A minibinder against a DUF6894 family protein from Methylorubrum

The surface covered on this Methylorubrum DUF6894 family protein comprises one face of a helix, the loop after it, and the edge of a β-strand. The 91-residue binder lays its second helix against the target's helix and loop, and pairs its third strand with the target's strand.

Target sequence: MPRFYIDTVKGCEETRDEDGETYRDIVEARQATILALPGLCDGDLPDGITQHYRAILRDEFGKVLYTADLNFCGKWEI

Starting binder: DEEKEIILELFSELKKRMEENFSEGNVRKFYFEVKVDGKTYEEEIEVKMKSEEEFKENFKFFIKLLKELLKYLAENTKGPISINIIFIFKN

Predicted complex (target, then binder):
């Protein structure tokens, strides 16, 4: 089973996956990449601040294979 | 289209559950845009919340249902996914 690495970005902070995990194939790895997004915004409160969350799938050679984006923007309307 | 119907059904369920749980206070809106496979889907959800703690709980509840949407997208699409969520405070 191939090994893939899922990095995450929350705003300007990148968390690099140093260990990786094995997946059946790239399709399963893509699913895991997308499903990493909700955990990034858990505990965050939208408070008039724009937040960007990204999950990035890499192979063992460091090549980026897939990205998924979640953008959150809070604003006031008076 | 099957994809559209499923996504709209998920949005409708999210809206129903949020409106049932949050019915008093200041108006809060979530407007979100989901881009997948070259298509764009939009939905607006409006609820009423009394306090910051209720706001935090409403956001946590929304994230829980967002996981279900993301699982569907992961299982039924192949292209890039971009989700934009705008949370609106109204007086």

All structures and outcomes here are computed, not measured, with each effect inferred from a prediction of the complex. Every design alters the current lead, initially the starting binder. Replaced residues are always the binder's; target residues are marked as such.

1. The first design combines p.Glu52Lys, p.Lys78Glu and p.Ile85Val. Glu52 has no steady contact, the Lys78 backbone hydrogen-bonds to target Arg30, and Ile85 pairs with the target strand beside its Phe72. The variant is predicted to bind about as well, and the lead stands. Lys52 reaches target Trp76, Glu78 only grazes target Arg30, and Val85 keeps isoleucine's contacts, as befits another β-branched residue.

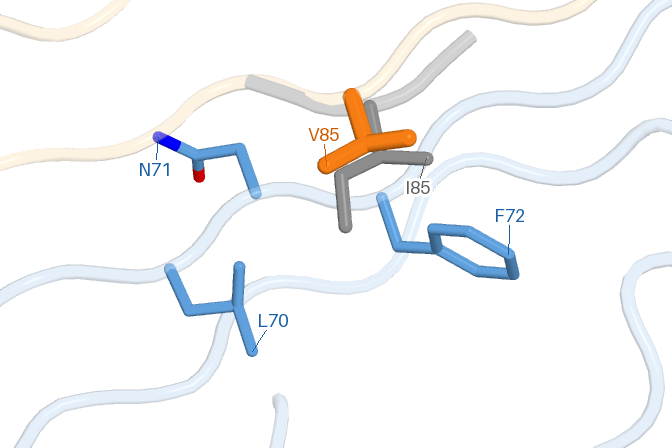
p.Ile85Val near target Leu70, Asn71 and Phe72, with the old side chain gray, the new one orange and target residues blue. The close-ups each come from a single predicted structure, whose polar contacts are dashed; only those that persist from model to model count as bonds in the text.

2. Next come p.Glu52Ala and p.Ala74Arg. Glu52 lacks a steady partner; Ala74 rests on target Gln31 and Ile34, its backbone bonded to target Arg30. The model suggests lower affinity, so neither is kept. Ala52 touches target Trp76 and Arg74 adds target Leu35, while binder Phe87 leaves target Phe72. A long cationic side chain may fit poorly beside target Arg30.

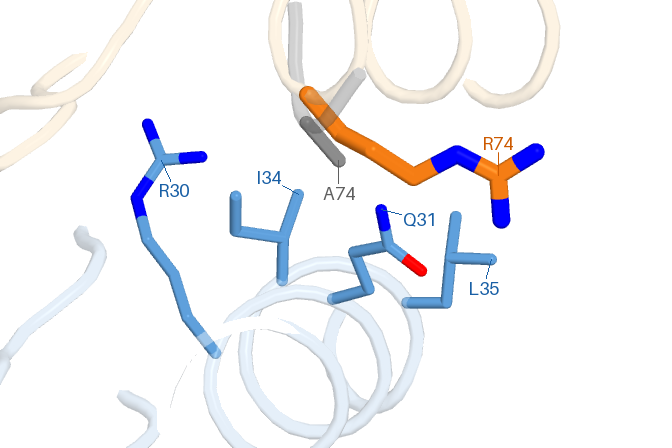
p.Ala74Arg with target Arg30, Gln31, Ile34 and Leu35.

3. This design carries p.Ile63Phe, p.Ser82Ala and p.Ile83Asp. Ile63 meets target Pro38 and Cys41, Ser82 skims the target strand, and Ile83 pairs with that strand and contacts target Leu70. With these introduced, predicted affinity falls sharply, and all are dropped. No reliable complex emerges. Burying aspartate against leucine would be costly, and phenylalanine may crowd the target helix.

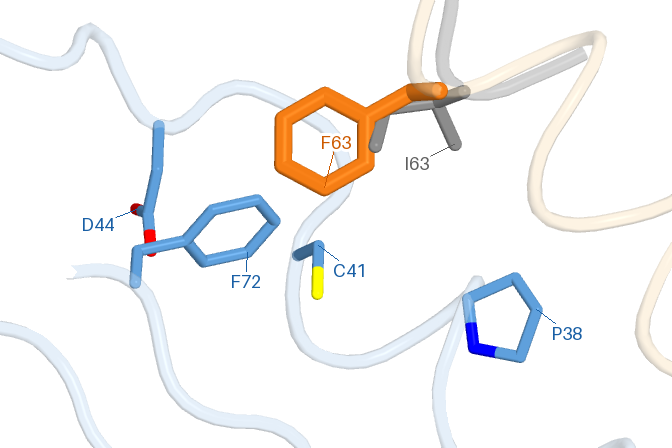
p.Ile63Phe with target Pro38, Cys41, Asp44 and Phe72.

4. The replacements are p.Leu70Lys, p.Leu73Phe and p.Ile85Tyr. Binder Leu70 covers target Ile34 and Pro38, Leu73 brushes target Arg30, and Ile85 adjoins target Phe72. For predicted binding, the set is strongly detrimental and is discarded. The binder's placement becomes uncertain. Charge on the nonpolar helix face is a plausible cause, though none of the three is tested alone.

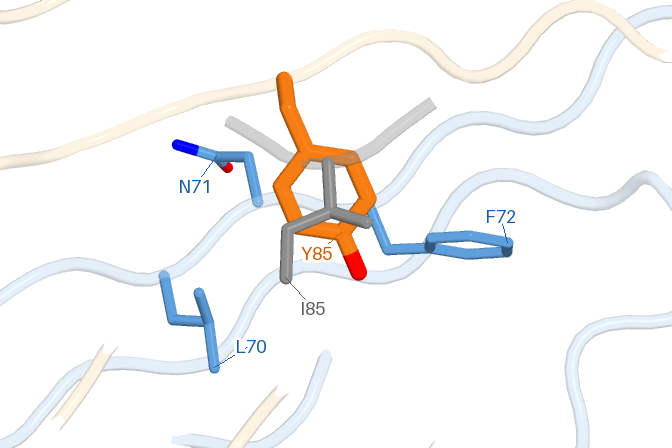
p.Ile85Tyr with target Leu70, Asn71 and Phe72.

5. Here p.Gly79His joins p.Ile85Lys. The Gly79 backbone hydrogen-bonds to target Arg30 and Tyr66; Ile85 lies against target Phe72. Under this pair, modelled binding is far worse, and the lead stays. No dependable arrangement is found. The loop may need glycine's backbone freedom, and lysine would bring charge into a nonpolar contact.

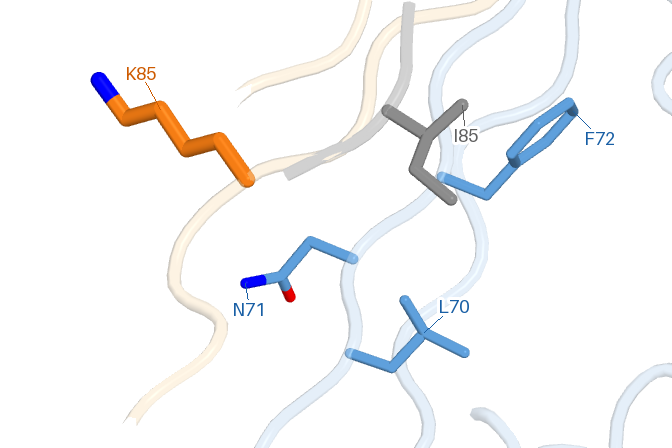
p.Ile85Lys, laid onto the earlier design's pose, with target Leu70, Asn71 and Phe72.

6. This design has p.Leu66Ile, p.Ile83His and p.Phe87Lys. Leu66 and Ile83 both touch target Leu70, while Phe87 contacts target Pro46 and Phe72. Against the current lead, predicted binding is much weaker, so the set is left behind. The model cannot place the binder with confidence, perhaps because two hydrophobic anchors on its strand have turned polar.

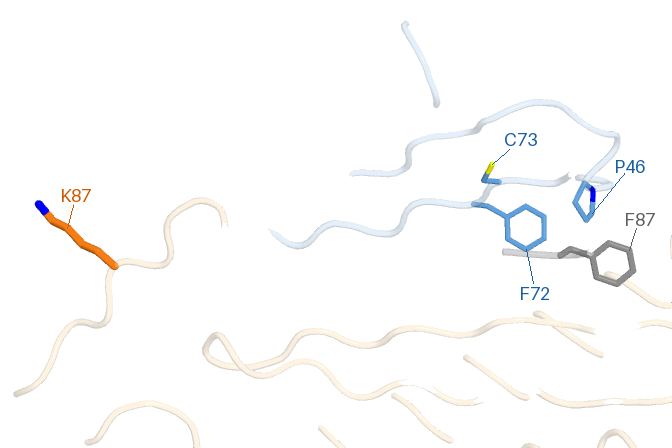
p.Phe87Lys, overlaid on the earlier design's pose, with target Pro46, Phe72 and Cys73.

7. The pair p.Phe59Val and p.Ile85Trp alters Phe59, which lies on target Asp44 and Pro46, and Ile85, beside target Phe72. This variant is expected to bind about the same, and the lead is unchanged. Val59 shifts to target Leu45, and Trp85 preserves the strand pairing and ring contact. Bulk at 85 is therefore unlikely by itself to explain design 4, although the smaller Val59 may make room here.

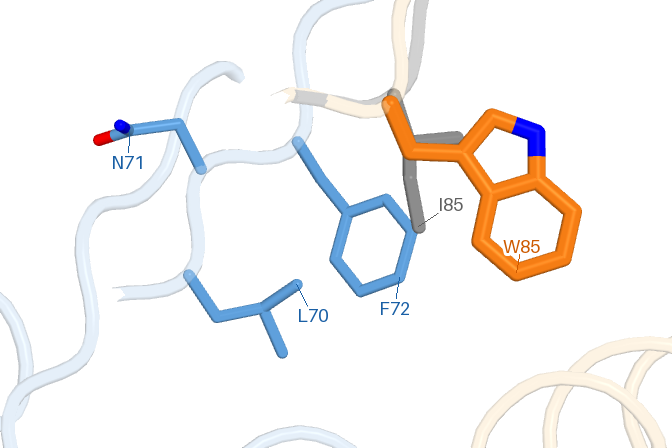
p.Ile85Trp with target Leu70, Asn71 and Phe72.

8. The next set is p.Thr77Met, p.Gly79Val and p.Ser82Asn. Thr77 and Gly79 hydrogen-bond to target Arg30, and Ser82 grazes target Asp69 and Asn71. The model suggests far lower affinity, and nothing is retained. The docking is unresolved. Losing threonine's hydroxyl and glycine's flexibility probably disturbs the loop that holds this arginine.

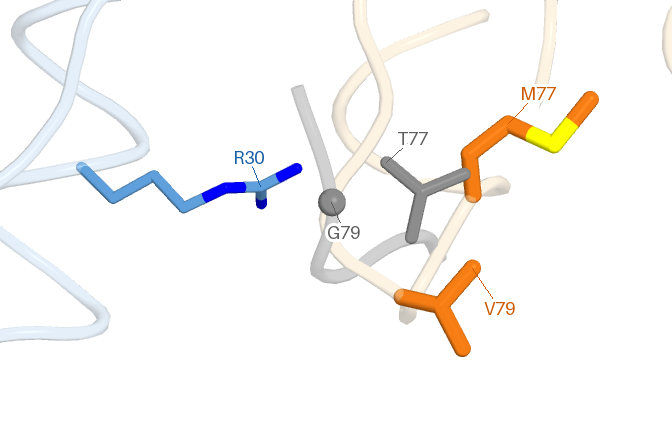
p.Gly79Val and p.Thr77Met, laid onto the earlier design's pose, with target Arg30.

9. This design pairs p.Ile81Tyr with p.Ile86Phe. Ile81 touches target Ile34 and bonds to the target Asp69 backbone; Ile86 scarcely reaches target Cys73 and Lys75. With both introduced, computed affinity drops steeply, and the lead remains. No trustworthy complex forms. Tyrosine may be too large for the space beside target Ile34.

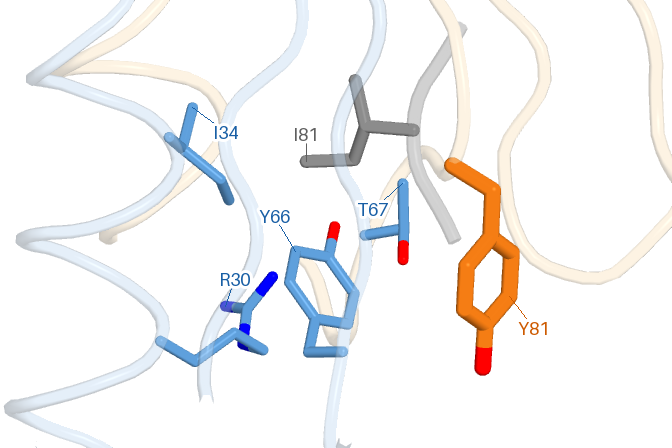
p.Ile81Tyr with target Arg30, Ile34, Tyr66 and Thr67.

10. In p.Ile63Val and p.Ser82Thr, the outgoing Ile63 contacts target Pro38 and Cys41, and Ser82 lies at the fringe of target Asp69 and Asn71. For predicted binding, the pair is beneficial, and this becomes the current lead. Val63 adds target Asp42, and Thr82 settles against target Asp69. A smaller side chain may seat the helix closer, while threonine favors strand geometry; either could account for the gain.

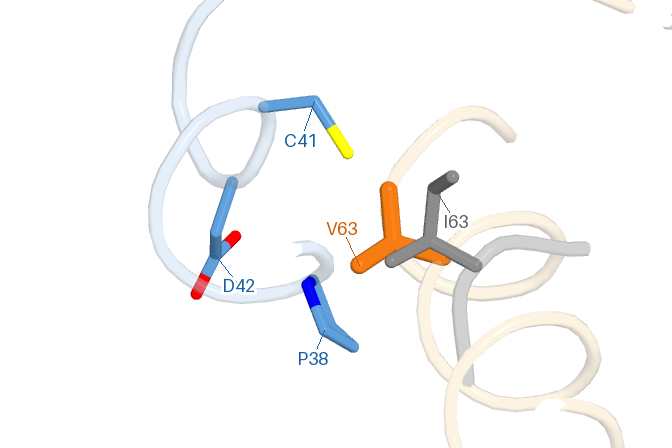
p.Ile63Val with target Pro38, Cys41 and Asp42.

11. The replacements are p.Phe59His, p.Ala74Ser and p.Ile86Thr. Phe59 now spans target Cys41 and Asp44 to Pro46, Ala74 sits by target Arg30, Gln31 and Ile34, and Ile86 hardly meets the target. Under these, predicted binding is better, and all are carried forward. Ser74 keeps alanine's contacts and Thr86 rests on target Lys75. Yet His59 only skims target Asp42, and Val63 loses target Pro38 and Cys41, so the contacts do not explain the improvement.

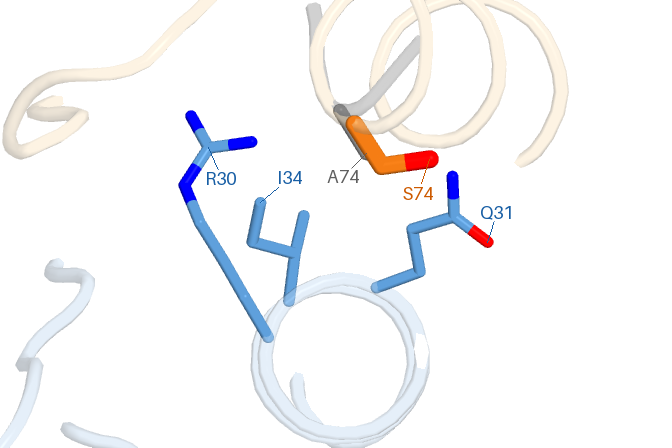
p.Ala74Ser with target Arg30, Gln31 and Ile34.

12. This design brings p.Phe55Arg, p.Pro80Asn and p.Ile85Val. Phe55 leans on target Pro46, Pro80 brushes target Tyr66 and Thr67, and Ile85 contacts target Phe72. Relative to the current lead, modelled binding is stronger, and this design takes over. Arg55 forms a salt bridge with target Asp47; Asn80 hydrogen-bonds to target Thr67 and touches its neighbor Tyr66. His59 gains bonds to the target backbone at Cys41 and Asp44. Since Val85 keeps the old contacts, the new polar pairings are the likelier cause.

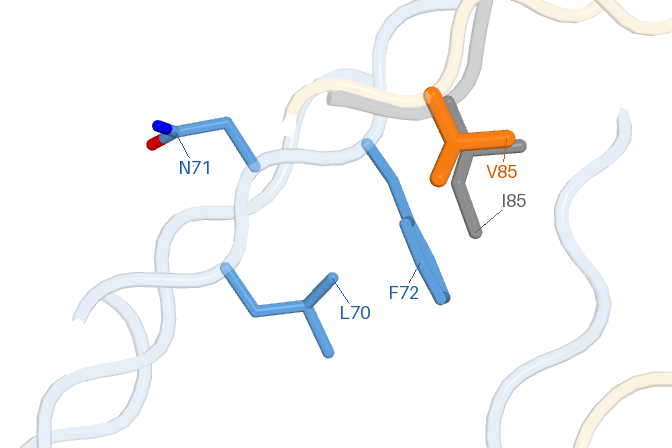
p.Ile85Val with target Leu70, Asn71 and Phe72.

13. Next are p.Arg28His, p.Leu70Lys and p.Ile88Glu. Arg28 grazes target Asp47, binder Leu70 covers target Ile34 and Pro38, and Ile88 touches target Glu77. The variant is predicted to bind far worse and is set aside. His28 has no steady contact, Lys70 turns to target Leu37, and Glu88 approaches the like charge of target Glu77. Lost nonpolar packing and repulsion may both contribute.

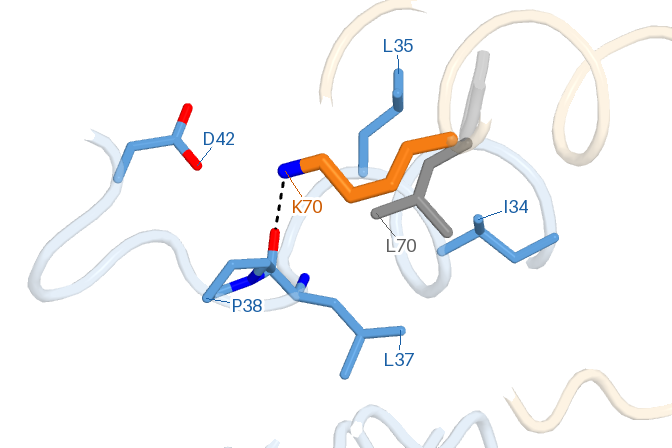
p.Leu70Lys with target Ile34, Leu35, Leu37, Pro38 and Asp42.

14. The pair p.Glu13Asp and p.Lys67Arg alters Glu13, which has no regular target contact, and Lys67, which rests on target Pro38. The model suggests that affinity stays where it was, and so does the lead. Asp13 remains uninvolved, and Arg67 keeps the proline contact, probably through a similar aliphatic stem.

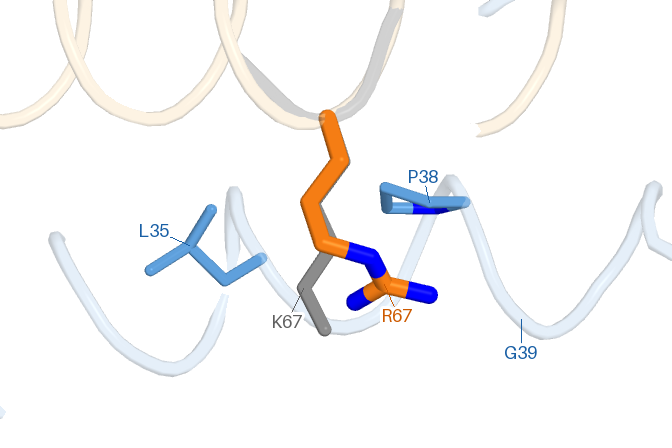
p.Lys67Arg with target Leu35, Pro38 and Gly39.

15. This design combines p.Glu2Lys, p.Lys67Arg and p.Phe89Tyr. Glu2 has no steady partner, Lys67 meets target Pro38, and Phe89 lies among target Asp47, Gly48, Gly74 and Trp76. With these introduced, predicted affinity holds steady, and none is adopted. Positions 2 and 67 behave as before. Tyr89 trades the target Asp47 and Gly48 contacts for a hydrogen bond to the target Pro46 backbone, apparently an even exchange.

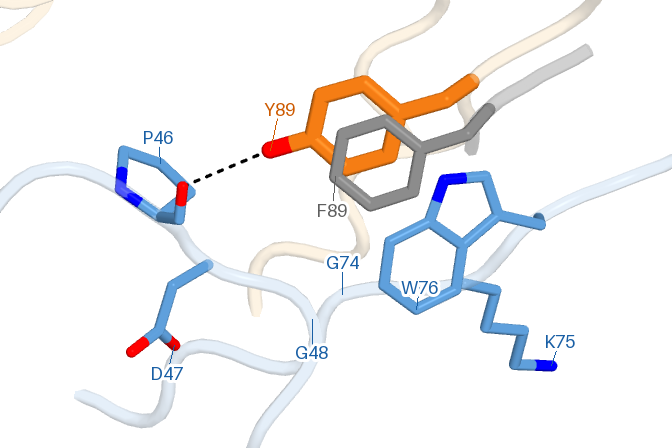
p.Phe89Tyr with target Pro46, Asp47, Gly48, Gly74 and Trp76.

16. The set p.Lys67Tyr, p.Val85Thr and p.Phe89Thr replaces Lys67 on target Pro38, Val85 on target Phe72, and Phe89 by target Trp76. For predicted binding it is neutral, leaving the lead in place. Tyr67 adds target Leu35, Thr85 mimics valine, and Thr89 touches fewer residues but retains target Trp76. Both threonines preserve strand pairing, which may matter more here than side-chain size.

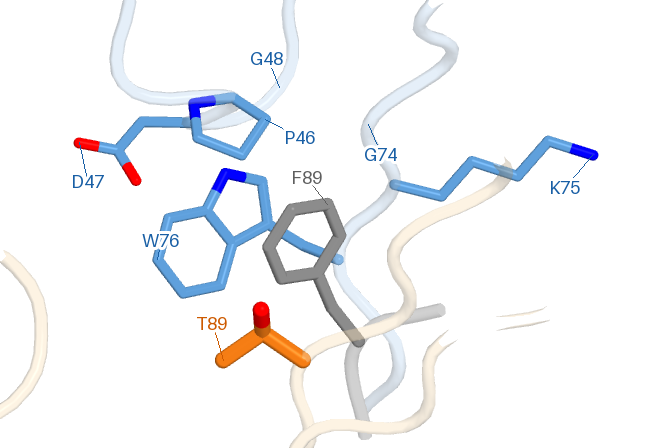
p.Phe89Thr with target Pro46, Asp47, Gly48, Gly74 and Trp76.

17. The replacements are p.Val63Tyr, p.Lys67Asp and p.Ser74Gln. Val63 touches target Pro38, Cys41 and Asp42, Lys67 shares that proline, and Ser74 bonds to target Arg30. Under these, expected binding is worse, and they are dropped. Tyr63 takes over His59's bonds to the target backbone, Asp67 nearly loses the proline, and Gln74 bonds to target Gln31 instead of Arg30. Larger residues at 63 and 74 may displace the binder's helix.

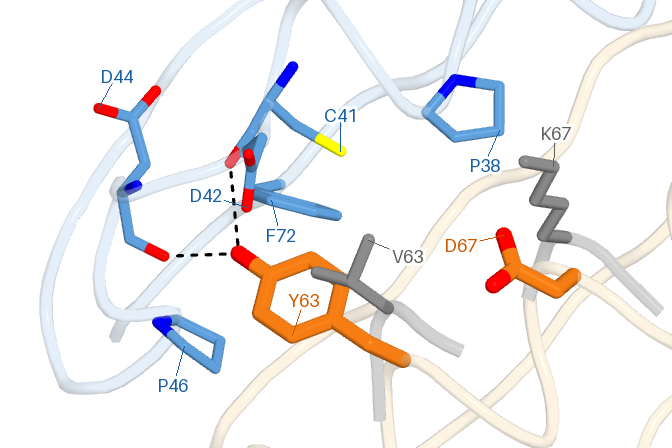
p.Val63Tyr and p.Lys67Asp with target Pro38, Cys41, Asp42 and Asp44.

18. This design carries p.Leu70Val, p.Thr77Trp and p.Phe89Ala. Binder Leu70 covers target Ile34 and Pro38, Thr77 hydrogen-bonds to target Arg30, and Phe89 adjoins target Trp76. Compared with the current lead, predicted binding is far weaker, and the lead stands. Val70 loses the proline, Trp77 holds the arginine by backbone alone, and Ala89 loses the tryptophan. Binder Lys78 also releases the arginine. The losses probably add up.

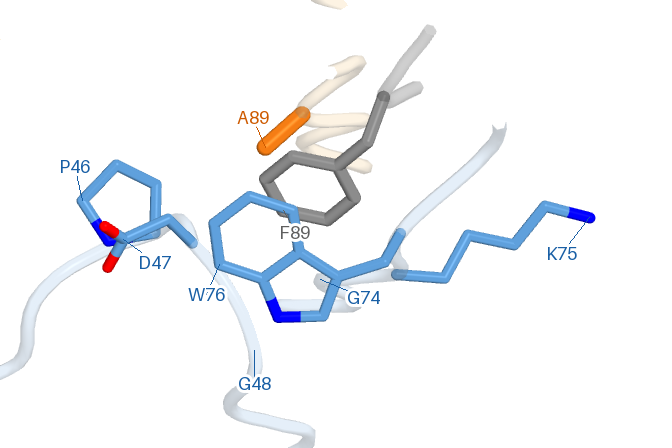
p.Phe89Ala with target Pro46, Asp47, Gly48, Gly74 and Trp76.

The best overall is design 12, predicted with a confident interface to bind far better than the starting binder. It carries p.Phe55Arg, p.Phe59His, p.Ile63Val, p.Ala74Ser, p.Pro80Asn, p.Ser82Thr, p.Ile85Val and p.Ile86Thr.

Final binder: DEEKEIILELFSELKKRMEENFSEGNVRKFYFEVKVDGKTYEEEIEVKMKSEEERKENHKFFVKLLKELLKYLSENTKGNITINVTFIFKN

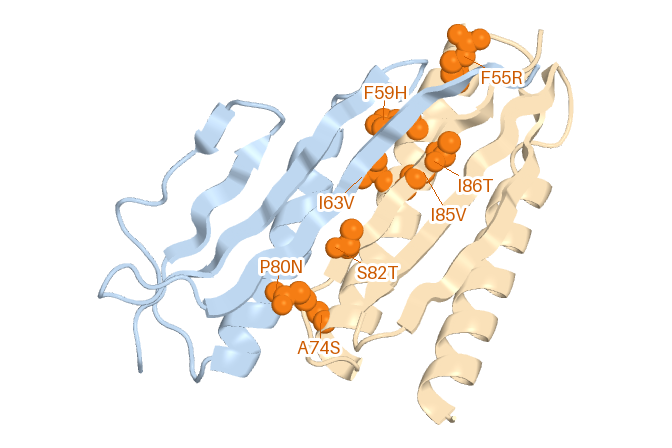
The final complex, with the target pale blue, the binder pale orange and side chains that differ from the start as orange spheres.

The predictions favor a binder strand paired along target Asp69 to Glu77, with Ile81, Ile83 and Phe87 providing nonpolar packing. Positions 85 and 89 are more tolerant, accepting threonine or certain aromatic residues. On the binder's helix, they favor leucine at 70 over target Ile34 and Pro38, with compact side chains at 63 and 74. Target Arg30 appears best held by the binder's loop with Thr77 and Gly79 intact. Around this core, polar partners are favored: Arg55 for target Asp47, His59 for exposed target backbone, and Asn80 for target Thr67.

The same predictions argue against charged or polar replacements at binder 70, 83 and 87, shortening Leu70, adding bulk at 63, 74, 77, 79 or 81, and placing an acid opposite target Glu77. Because the replacements come in groups, each single-position preference remains an inference.